Interviewer: The target is a DNA-binding PadR family transcriptional regulator from Bacillota: MKKGNDDVLNGITQEMRRGTITLAVLSQLQEPQYGYSLIVLMNEKGFEIEANTLYPLLRRLEKQGVLESSWDTDGTKPRKYYKLSEFGLDAYSRLTAAWKNLNSSINILIDEEGDND

The starting antibody Fv is: VH: EVQLQESGPSLVKPSQTLSLTCSVTGDSIRDDLWSWIRKFPGNKLEYMGYIISEGYTSYHPSLKSRISITRDTSKNQHYLQLSSVTTEDTATYYCANYDDFYWGEGTLVTVSA VL: DIVLTQSPATLSVTPGDSVSLSCRASQSVLNDLHWYQQKSHESPRLLIKYATTSVSGIPSRFSGSGSGTDFTLSINSVETEDFGMYFCQQRDSFPSTFGGGTKLEIK

Here is the predicted structure of the unmutated complex.
């Protein structure tokens, strides 16, 4: 078994994951979440994500107005939490619909691969 | 990209109020948590306190009676006031973004008669 | 306040050596422990955040490990530009606190 083949497959798999990471993150932010809690939650649900990937994404989505954030200062330390903004709720709904349409189209293509006769 | 710059007098007399300004560029202080930190001679660092966009503050217990952190969101600035200073308040003062760990360049304030 | 105890206070090494700097907390700070480098007349430069997370623009020879109360900053193959002061900071419990520092100096 060639090591280069495993690297290629890993690369292609990561491309697929990058295409879905935004939707996956948004799906968990209908209720407020702290950044670290979101990492734990997504990993527990089988969507592996690391801080180096998640926090830049959260920042970008906040800057774009998709997310909003606030500081919770009631505990032993200040903690930043995120949730979907009003615009973000609309974006999530549209992105979910777009994902379902894309998934349906891809499934048609995959099934057609065997229909040459 | 966030940039932070401290400004204010470099020399303050004992019993006066030390007043510093942090100017923020490349981001808005409206939605962030902003900190003041000082470094004493001898390399000891002390976290002084913070302010959030809603105006809520928290201060180091040892400074609570003398410290005030405020903001002006229209100027994208936040401010430190430390009253009744003594020579023991001589330090380099930094403002910082809490979430991103960005620090300003720092400004040395000497308290001397 | 949470006390962070850094050791050793001074670490003398030759460029090319690999070293480990220790930070111990008086109570658990989970992974909310961060490492800085500070050279004379400069502001602190973040090296590692959340105990182990790499910071963009920081050479890969810097790495962090540990959780809870015992933390380590490792420098693989020290370069001449690495000499200076190193501090740890906890942000798990307000007020945030800093260690007393480790001076990394040329042997």
């Amino acid at each position: 078994m060639k090591k280069g083949n495993d690297d290629v497959l890993n690369g292609i798999t990561q491309e697929m994951r990058r295409g879905t990471i935004t939707l996956a993150v948004l799906s968990q932010l209908q209720e407020p979440q702290y950044g670290y809690s979101l990492i734990v939650l997504m990993n527990e649900k089988g969507f592996e994500i690391e801080a180096n990937t998640l926090y830049p994404l959260l920042r970008r989505l906040e800057k774009q107005g998709v997310l909003e954030s606030s500081w919770d200062t009631d505990g032993t330390k200040p903690r930043k939490y995120y949730k979907l903004s009003e615009f973000g709720l609309d974006a999530y709904s549209r992105l979910t619909a777009a994902w379902k349409n894309l998934n349906s189209s891809i499934n048609i293509l995959i099934d057609e691969e065997g229909d040459n006769d | 990209e966030v940039q932070l710059q401290e400004s204010g007098p470099s020399l303050v007399k004992p019993s006066q109020t030390l007043s510093l300004t942090c100017s923020v560029t490349g981001d808005s202080i409206r939605d962030d948590l902003w900190s003041w930190i000082r470094k004493f001679p001898g390399n000891k660092l002390e976290y002084m306190g913070y302010i959030i966009s809603e105006g809520y503050t928290s201060y180091h217990p040892s400074l609570k009676s003398r410290i005030s952190i405020t903001r002006d969101t229209s100027k994208n600035q936040h401010y430190l006031q430390l009253s009744s200073v003594t020579t023991e308040d001589t330090a380099t003062y930094y403002c910082a973004n809490y979430d991103d760990f960005y620090w300003g360049e720092g400004t040395l304030v000497t308290v001397s008669a | 306040d949470i006390v962070l105890t850094q050791s050793p206070a001074t670490l003398s090494v030759t460029p090319g050596d690999s070293v480990s700097l220790s930070c111990r907390a008086s109570q658990s700070v989970l992974n909310d422990l961060h490492w800085y480098q500070q050279k004379s007349h400069e502001s602190p430069r973040l090296l590692i955040k959340y105990a182990t997370t790499s910071v963009s623009g920081i050479p890969s020879r810097f790495s962090g490990s540990g959780s809870g109360t015992d933390f380590t900053l490792s420098i693989n193959s020290v370069e001449t530009e690495d000499f200076g002061m190193y501090f740890c900071q906890q942000r798990d419990s307000f007020p945030s606190t800093f260690g007393g520092g480790t001076k990394l100096e040329i042997k």

Designer: All structures and mutation effects here come from computational prediction, not measurement.

Interviewer: Numbering each chain sequentially, with H: for heavy, L: for light and no prefix for the target, what do H:L33I and H:D99N do?

Designer: H:L33 rests against W71 and P78, while H:D99 touches W71 and forms salt bridges with R59 and K80. Computed binding goes down, so the starting design remains the parent sequence. No reliable pose emerges, though neutralizing an acid between two basic residues may be costly.

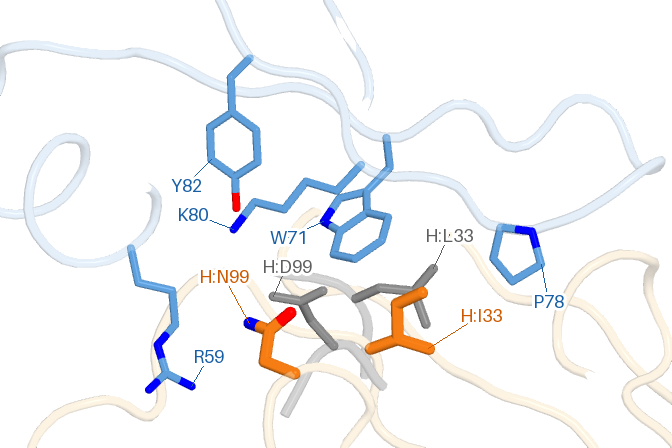
H:D99N and H:L33I near R59, W71, P78 and K80, with old side chains gray, new ones orange and target residues blue. In every panel, a dashed line is a polar contact in that particular model; a bond that most other predictions lack is treated as absent in the text.

Interviewer: What about H:S53Y and H:Y56K?

Designer: Neither original residue holds a steady target contact. The pair is predicted to boost binding and joins the parent sequence. H:K56 hydrogen-bonds to T73, lies against it and forms a salt bridge with D74, while H:I52 loses T73. Since H:Y53 makes no lasting contact, lysine's match to this loop is the likelier cause.

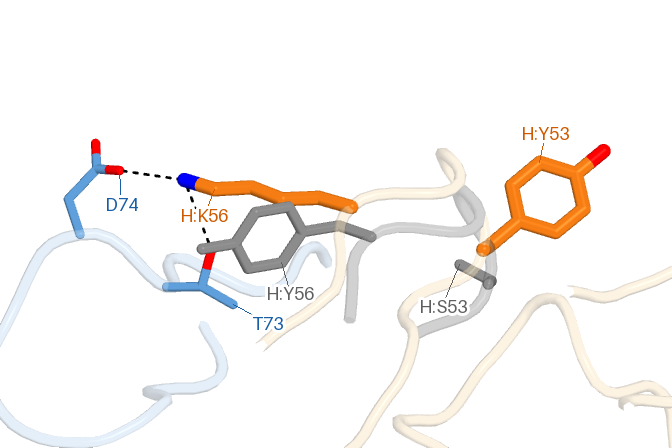
H:Y56K and H:S53Y, shown with T73 and D74.

Interviewer: And H:K56R, H:D99N and L:R91H?

Designer: H:K56 holds T73 and D74, H:D99 pairs with R59 and K80, and L:R91 grazes K77. The predicted loss is large, and all three are dropped. The binder cannot be placed confidently. Removing the H:D99 charge is again a suspect, but is not isolated.

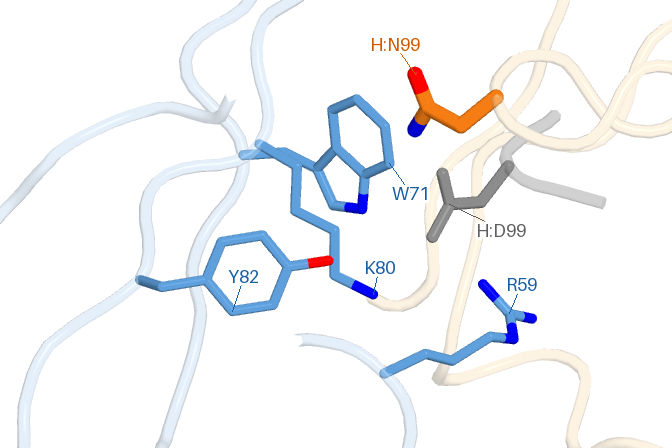
H:D99N among R59, W71, K80 and Y82.

Interviewer: How do H:L33E and L:T53R fare?

Designer: H:L33 covers W71 and P78, while L:T53 has no stable partner. Computed binding falls sharply, and the parent sequence stands. There is no dependable pose, but a charged glutamate probably suits those nonpolar rings poorly.

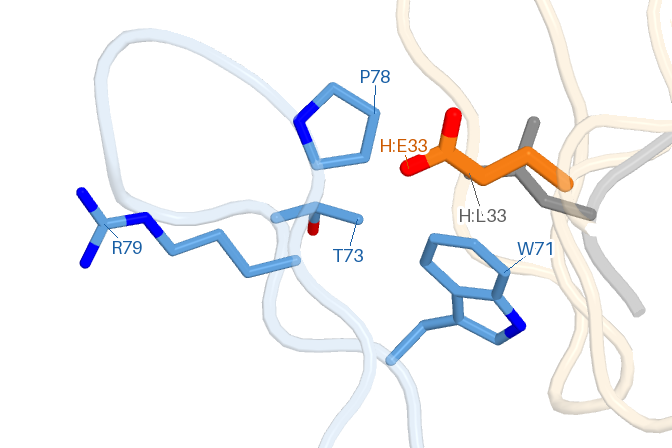
H:L33E laid onto the earlier design's pose, beside W71, T73 and P78.

Interviewer: What happens with H:D31N and H:D99E?

Designer: H:D31 sits near the similarly charged E62, and H:D99 contacts R59, W71 and K80. This step brings a predicted gain, and both mutations are kept. H:N31 hydrogen-bonds to the side chain and backbone of S69, and through its own backbone to K80. H:E99 retains W71 and the K80 salt bridge, but not the R59 bridge. Trading repulsion for hydrogen bonds along the target's strands plausibly helps.

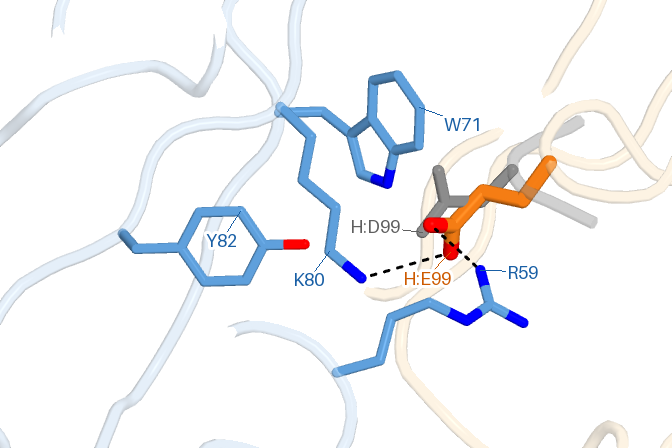
H:D99E with R59, W71, K80 and Y82.

Interviewer: And H:N31T with L:D92T?

Designer: H:N31 bonds to S69 and K80, and L:D92 forms a salt bridge with K77. Computed binding is about level, so neither is adopted. H:T31 leans on E62 and makes backbone hydrogen bonds to W71 and K80, while L:T92 only brushes T76 and K77. The new contacts may offset those lost.

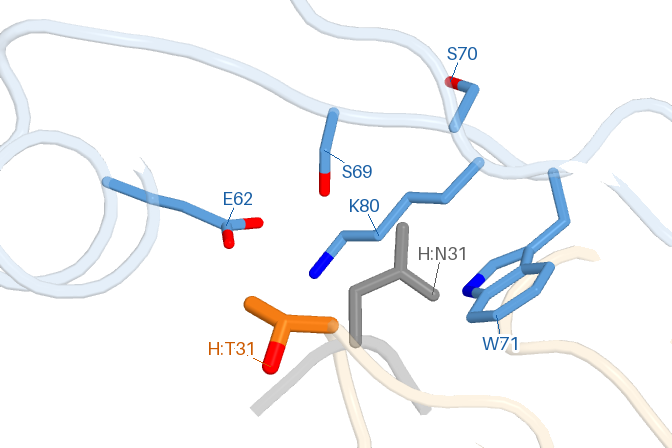
H:N31T near E62, S69, W71 and K80.

Interviewer: What follows from H:D32G, H:S58A and H:Y98M?

Designer: H:D32 skims W71, H:S58 has no regular contact, and H:Y98 lies against W71 and P78. The set is predicted to diminish binding greatly and is discarded. H:G32 and H:A58 change little at the interface, but H:M98 loses both partners, suggesting that the lost packing contributes.

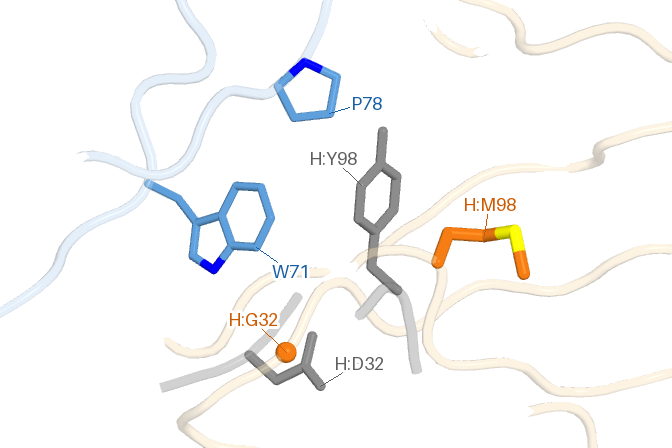
H:Y98M and H:D32G with W71 and P78.

Interviewer: How about H:Y50H and L:D32S?

Designer: H:Y50 presses on T73 and P78, and L:D32 pairs with K77. Predicted binding hardly moves, leaving the parent sequence unchanged. The histidine only grazes its neighbors, the serine releases K77, and H:K56 loses its T73 hydrogen bond. The contacts don't explain why this is tolerated.

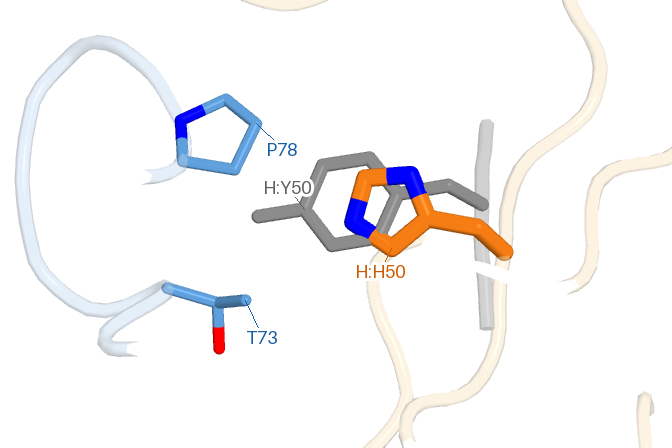
H:Y50H beside T73 and P78.

Interviewer: What do H:Y53S, L:T53Q and L:F94Y do?

Designer: Only L:F94 has a steady contact beforehand, a backbone-to-backbone hydrogen bond with T76. Computed binding goes up, and all three carry forward. L:Y94 keeps that bond and adds packing against K77 and P78, L:Q53 brushes N52, and H:S53 stays unengaged. Elsewhere, H:N31 gains a hydrogen bond to W71 and H:Y98 loses P78. Closer coverage of the target's loop may underlie the gain.

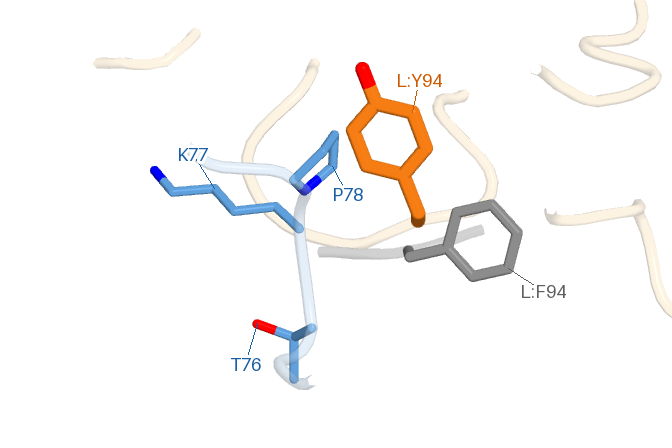
L:F94Y alongside T76, K77 and P78.

Interviewer: And H:E99W with L:R91E?

Designer: H:E99 now has a salt bridge to K80 and a hydrogen bond to Y82, while L:R91 just reaches K77. The result is a predicted loss, so neither stays. H:W99 settles against Y55, R59 and Y82, and L:E91 still only skims K77. The H:D27 backbone bonds to R59, while H:I52 loses T73. The added bulk apparently fails to replace the charge pairing.

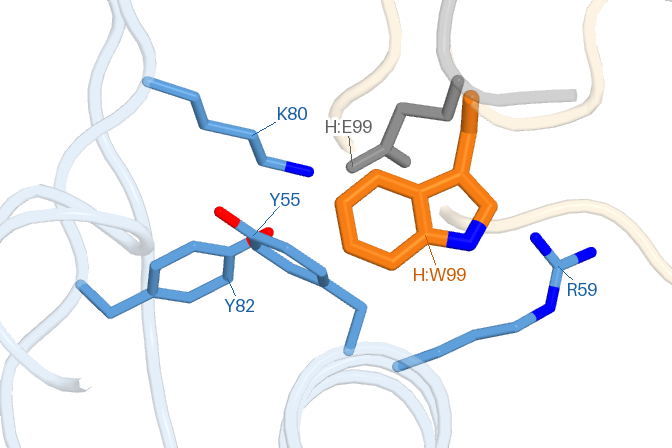
H:E99W among Y55, R59, K80 and Y82.

Interviewer: What about H:N31S and L:Y94L?

Designer: H:N31 bonds to S69, W71 and K80, and L:Y94 contacts T76, K77 and P78. These mutations are predicted to diminish binding and are set aside. The serine holds no steady contact and the leucine loses K77. That seems to outweigh added packing of H:Y98 with P78 and H:E99 with R59.

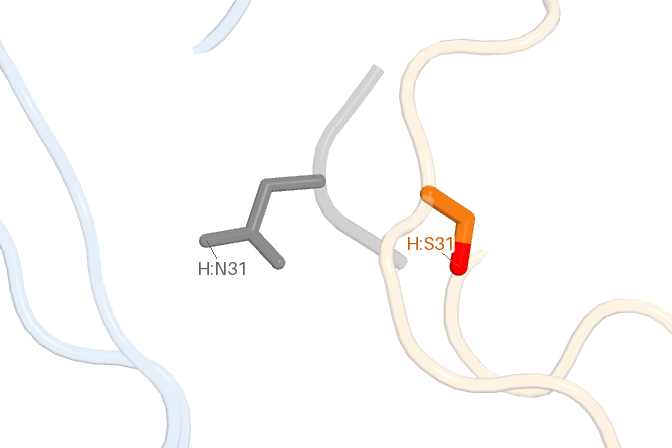
H:N31S, with the old binder laid onto the new pose and no target residue close enough to draw.

Interviewer: How does the step with H:R30N, H:I52N and H:Y98G go?

Designer: H:R30 lies near the likewise positive R59, H:I52 touches W71 and T73, and H:Y98 touches W71. Computed binding drops steeply, and the parent sequence is retained. H:N30 and H:G98 have no stable partners, H:N52 makes only glancing contact, and H:N31 loses hydrogen bonds too. Stripping packing from around W71 may loosen the whole patch.

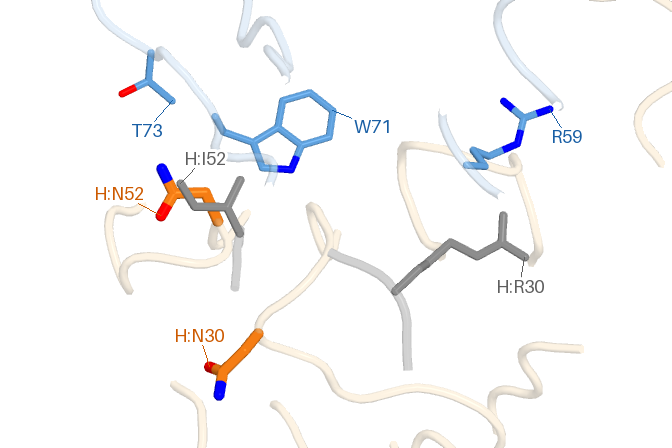
H:I52N and H:R30N with R59, W71 and T73.

Interviewer: And H:N31D with L:Q53R?

Designer: H:N31 has its bonds to S69, W71 and K80, and L:Q53 lightly touches N52. There is a predicted loss, and both are dropped. H:D31 gives up those bonds and puts negative charge near E62 again. That is the likelier cause, since L:R53 merely brushes A51 and N52.

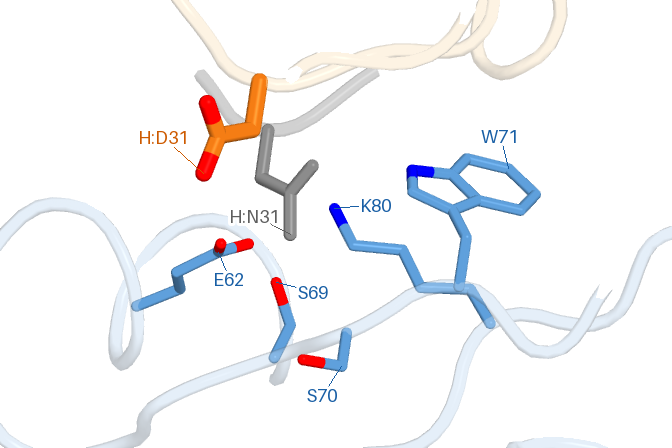
H:N31D near E62, S69, W71 and K80.

Interviewer: What happens with H:N31S and L:Y94F?

Designer: The asparagine bonds to S69, W71 and K80, and the tyrosine lies along T76 to P78. Computed binding declines, so neither is kept. Only their backbone bonds to K80 and T76 survive, although H:Y98 again picks up P78 and H:E99 picks up R59. Either the lost hydrogen bonds or the lost loop packing could be responsible.

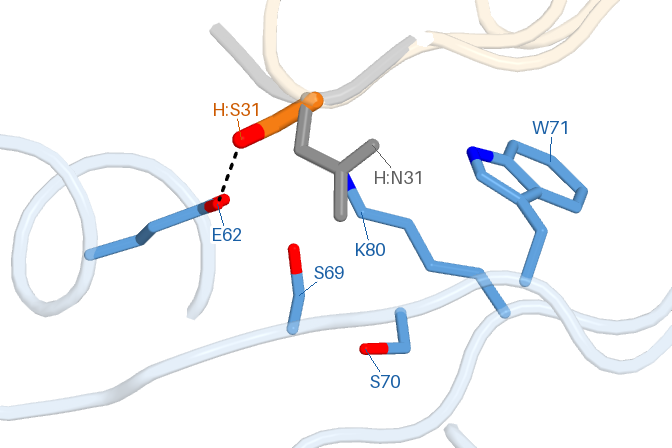
H:N31S with E62, S69, W71 and K80.

Interviewer: How about H:R30T and L:L30G?

Designer: H:R30 is close to R59, while L:L30 has no lasting target contact. Predicted binding is essentially unchanged, and the parent sequence stays. Neither new residue engages the target, so the repulsion between the arginines may be minor.

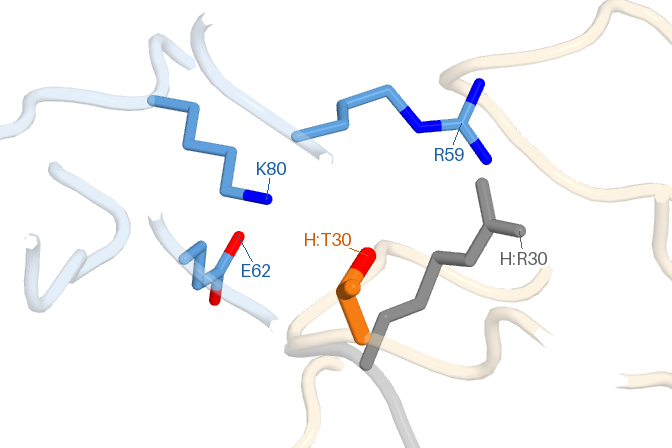
H:R30T with R59, E62 and K80.

Interviewer: What do H:N31D, H:L33E and H:E99D do together?

Designer: H:N31 bonds to S69, W71 and K80, H:L33 covers W71 and P78, and H:E99 holds K80 and Y82. A large predicted loss rules the set out. No trustworthy pose results, but new acids facing E62 and the nonpolar rings are plausible causes.

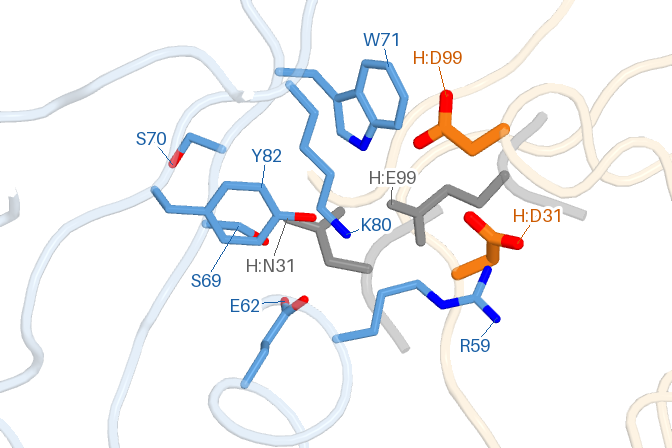
H:N31D and H:E99D laid onto the earlier design's pose, near R59, E62, S69, W71 and K80.

Interviewer: And H:N31W with H:Y98A?

Designer: H:N31 bonds to S69, W71 and K80, and H:Y98 rests on W71. Computed binding holds roughly steady, and neither is adopted. H:W31 lies against E62 and K63, with backbone bonds to W71 and K80. H:A98 scarcely reaches W71, H:E99 gains R59, and H:I52 loses T73. The tryptophan may compensate for the missing tyrosine, or that tyrosine may matter less than earlier steps suggest.

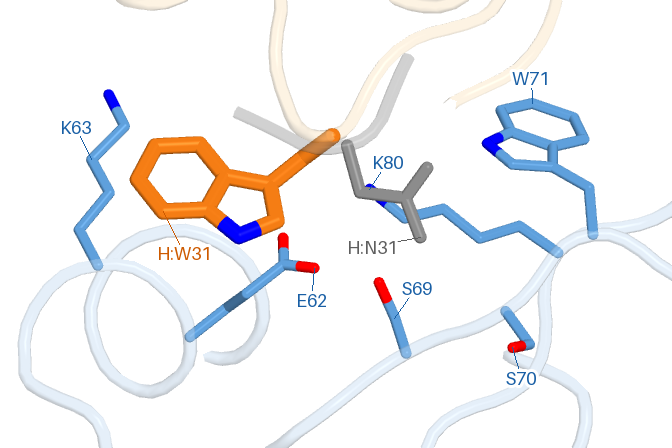
H:N31W near E62, K63, W71 and K80.

Interviewer: Which design comes out best overall?

Designer: The one carrying H:D31N, H:Y56K, H:D99E, L:T53Q and L:F94Y. Its predicted binding is far better than at the start, with moderate confidence in the modelled interface. Its sequence is: VH: EVQLQESGPSLVKPSQTLSLTCSVTGDSIRNDLWSWIRKFPGNKLEYMGYIISEGKTSYHPSLKSRISITRDTSKNQHYLQLSSVTTEDTATYYCANYEDFYWGEGTLVTVSA VL: DIVLTQSPATLSVTPGDSVSLSCRASQSVLNDLHWYQQKSHESPRLLIKYATQSVSGIPSRFSGSGSGTDFTLSINSVETEDFGMYFCQQRDSYPSTFGGGTKLEIK

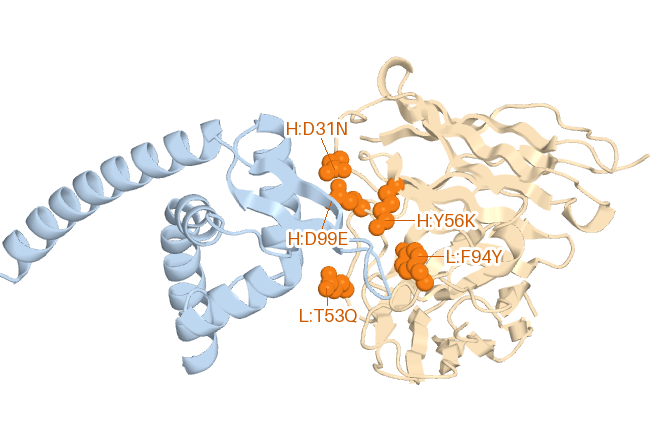
The whole final complex, with the target pale blue, the binder pale orange and side chains that differ from the start as orange spheres.

Interviewer: What does this target want from a binder?

Designer: The predictions favor nonpolar and aromatic cover over W71 and P78, supplied by H:L33, H:I52, H:Y98 and L:Y94. Around that patch they favor complementary charges, with H:K56 facing D74 and an acid, H:E99, facing K80. Neutral H:N31 suits the strand at S69. Threonine or tryptophan there breaks even in the combinations tried, while variants with serine or aspartate lose predicted binding.

H:Y50 and the individual K77 salt bridges look more negotiable. The changes to avoid are acids replacing H:N31 or H:L33, removal of the H:E99 charge, and loss of several W71 contacts at once. Because every step combines mutations, each of these preferences remains an inference.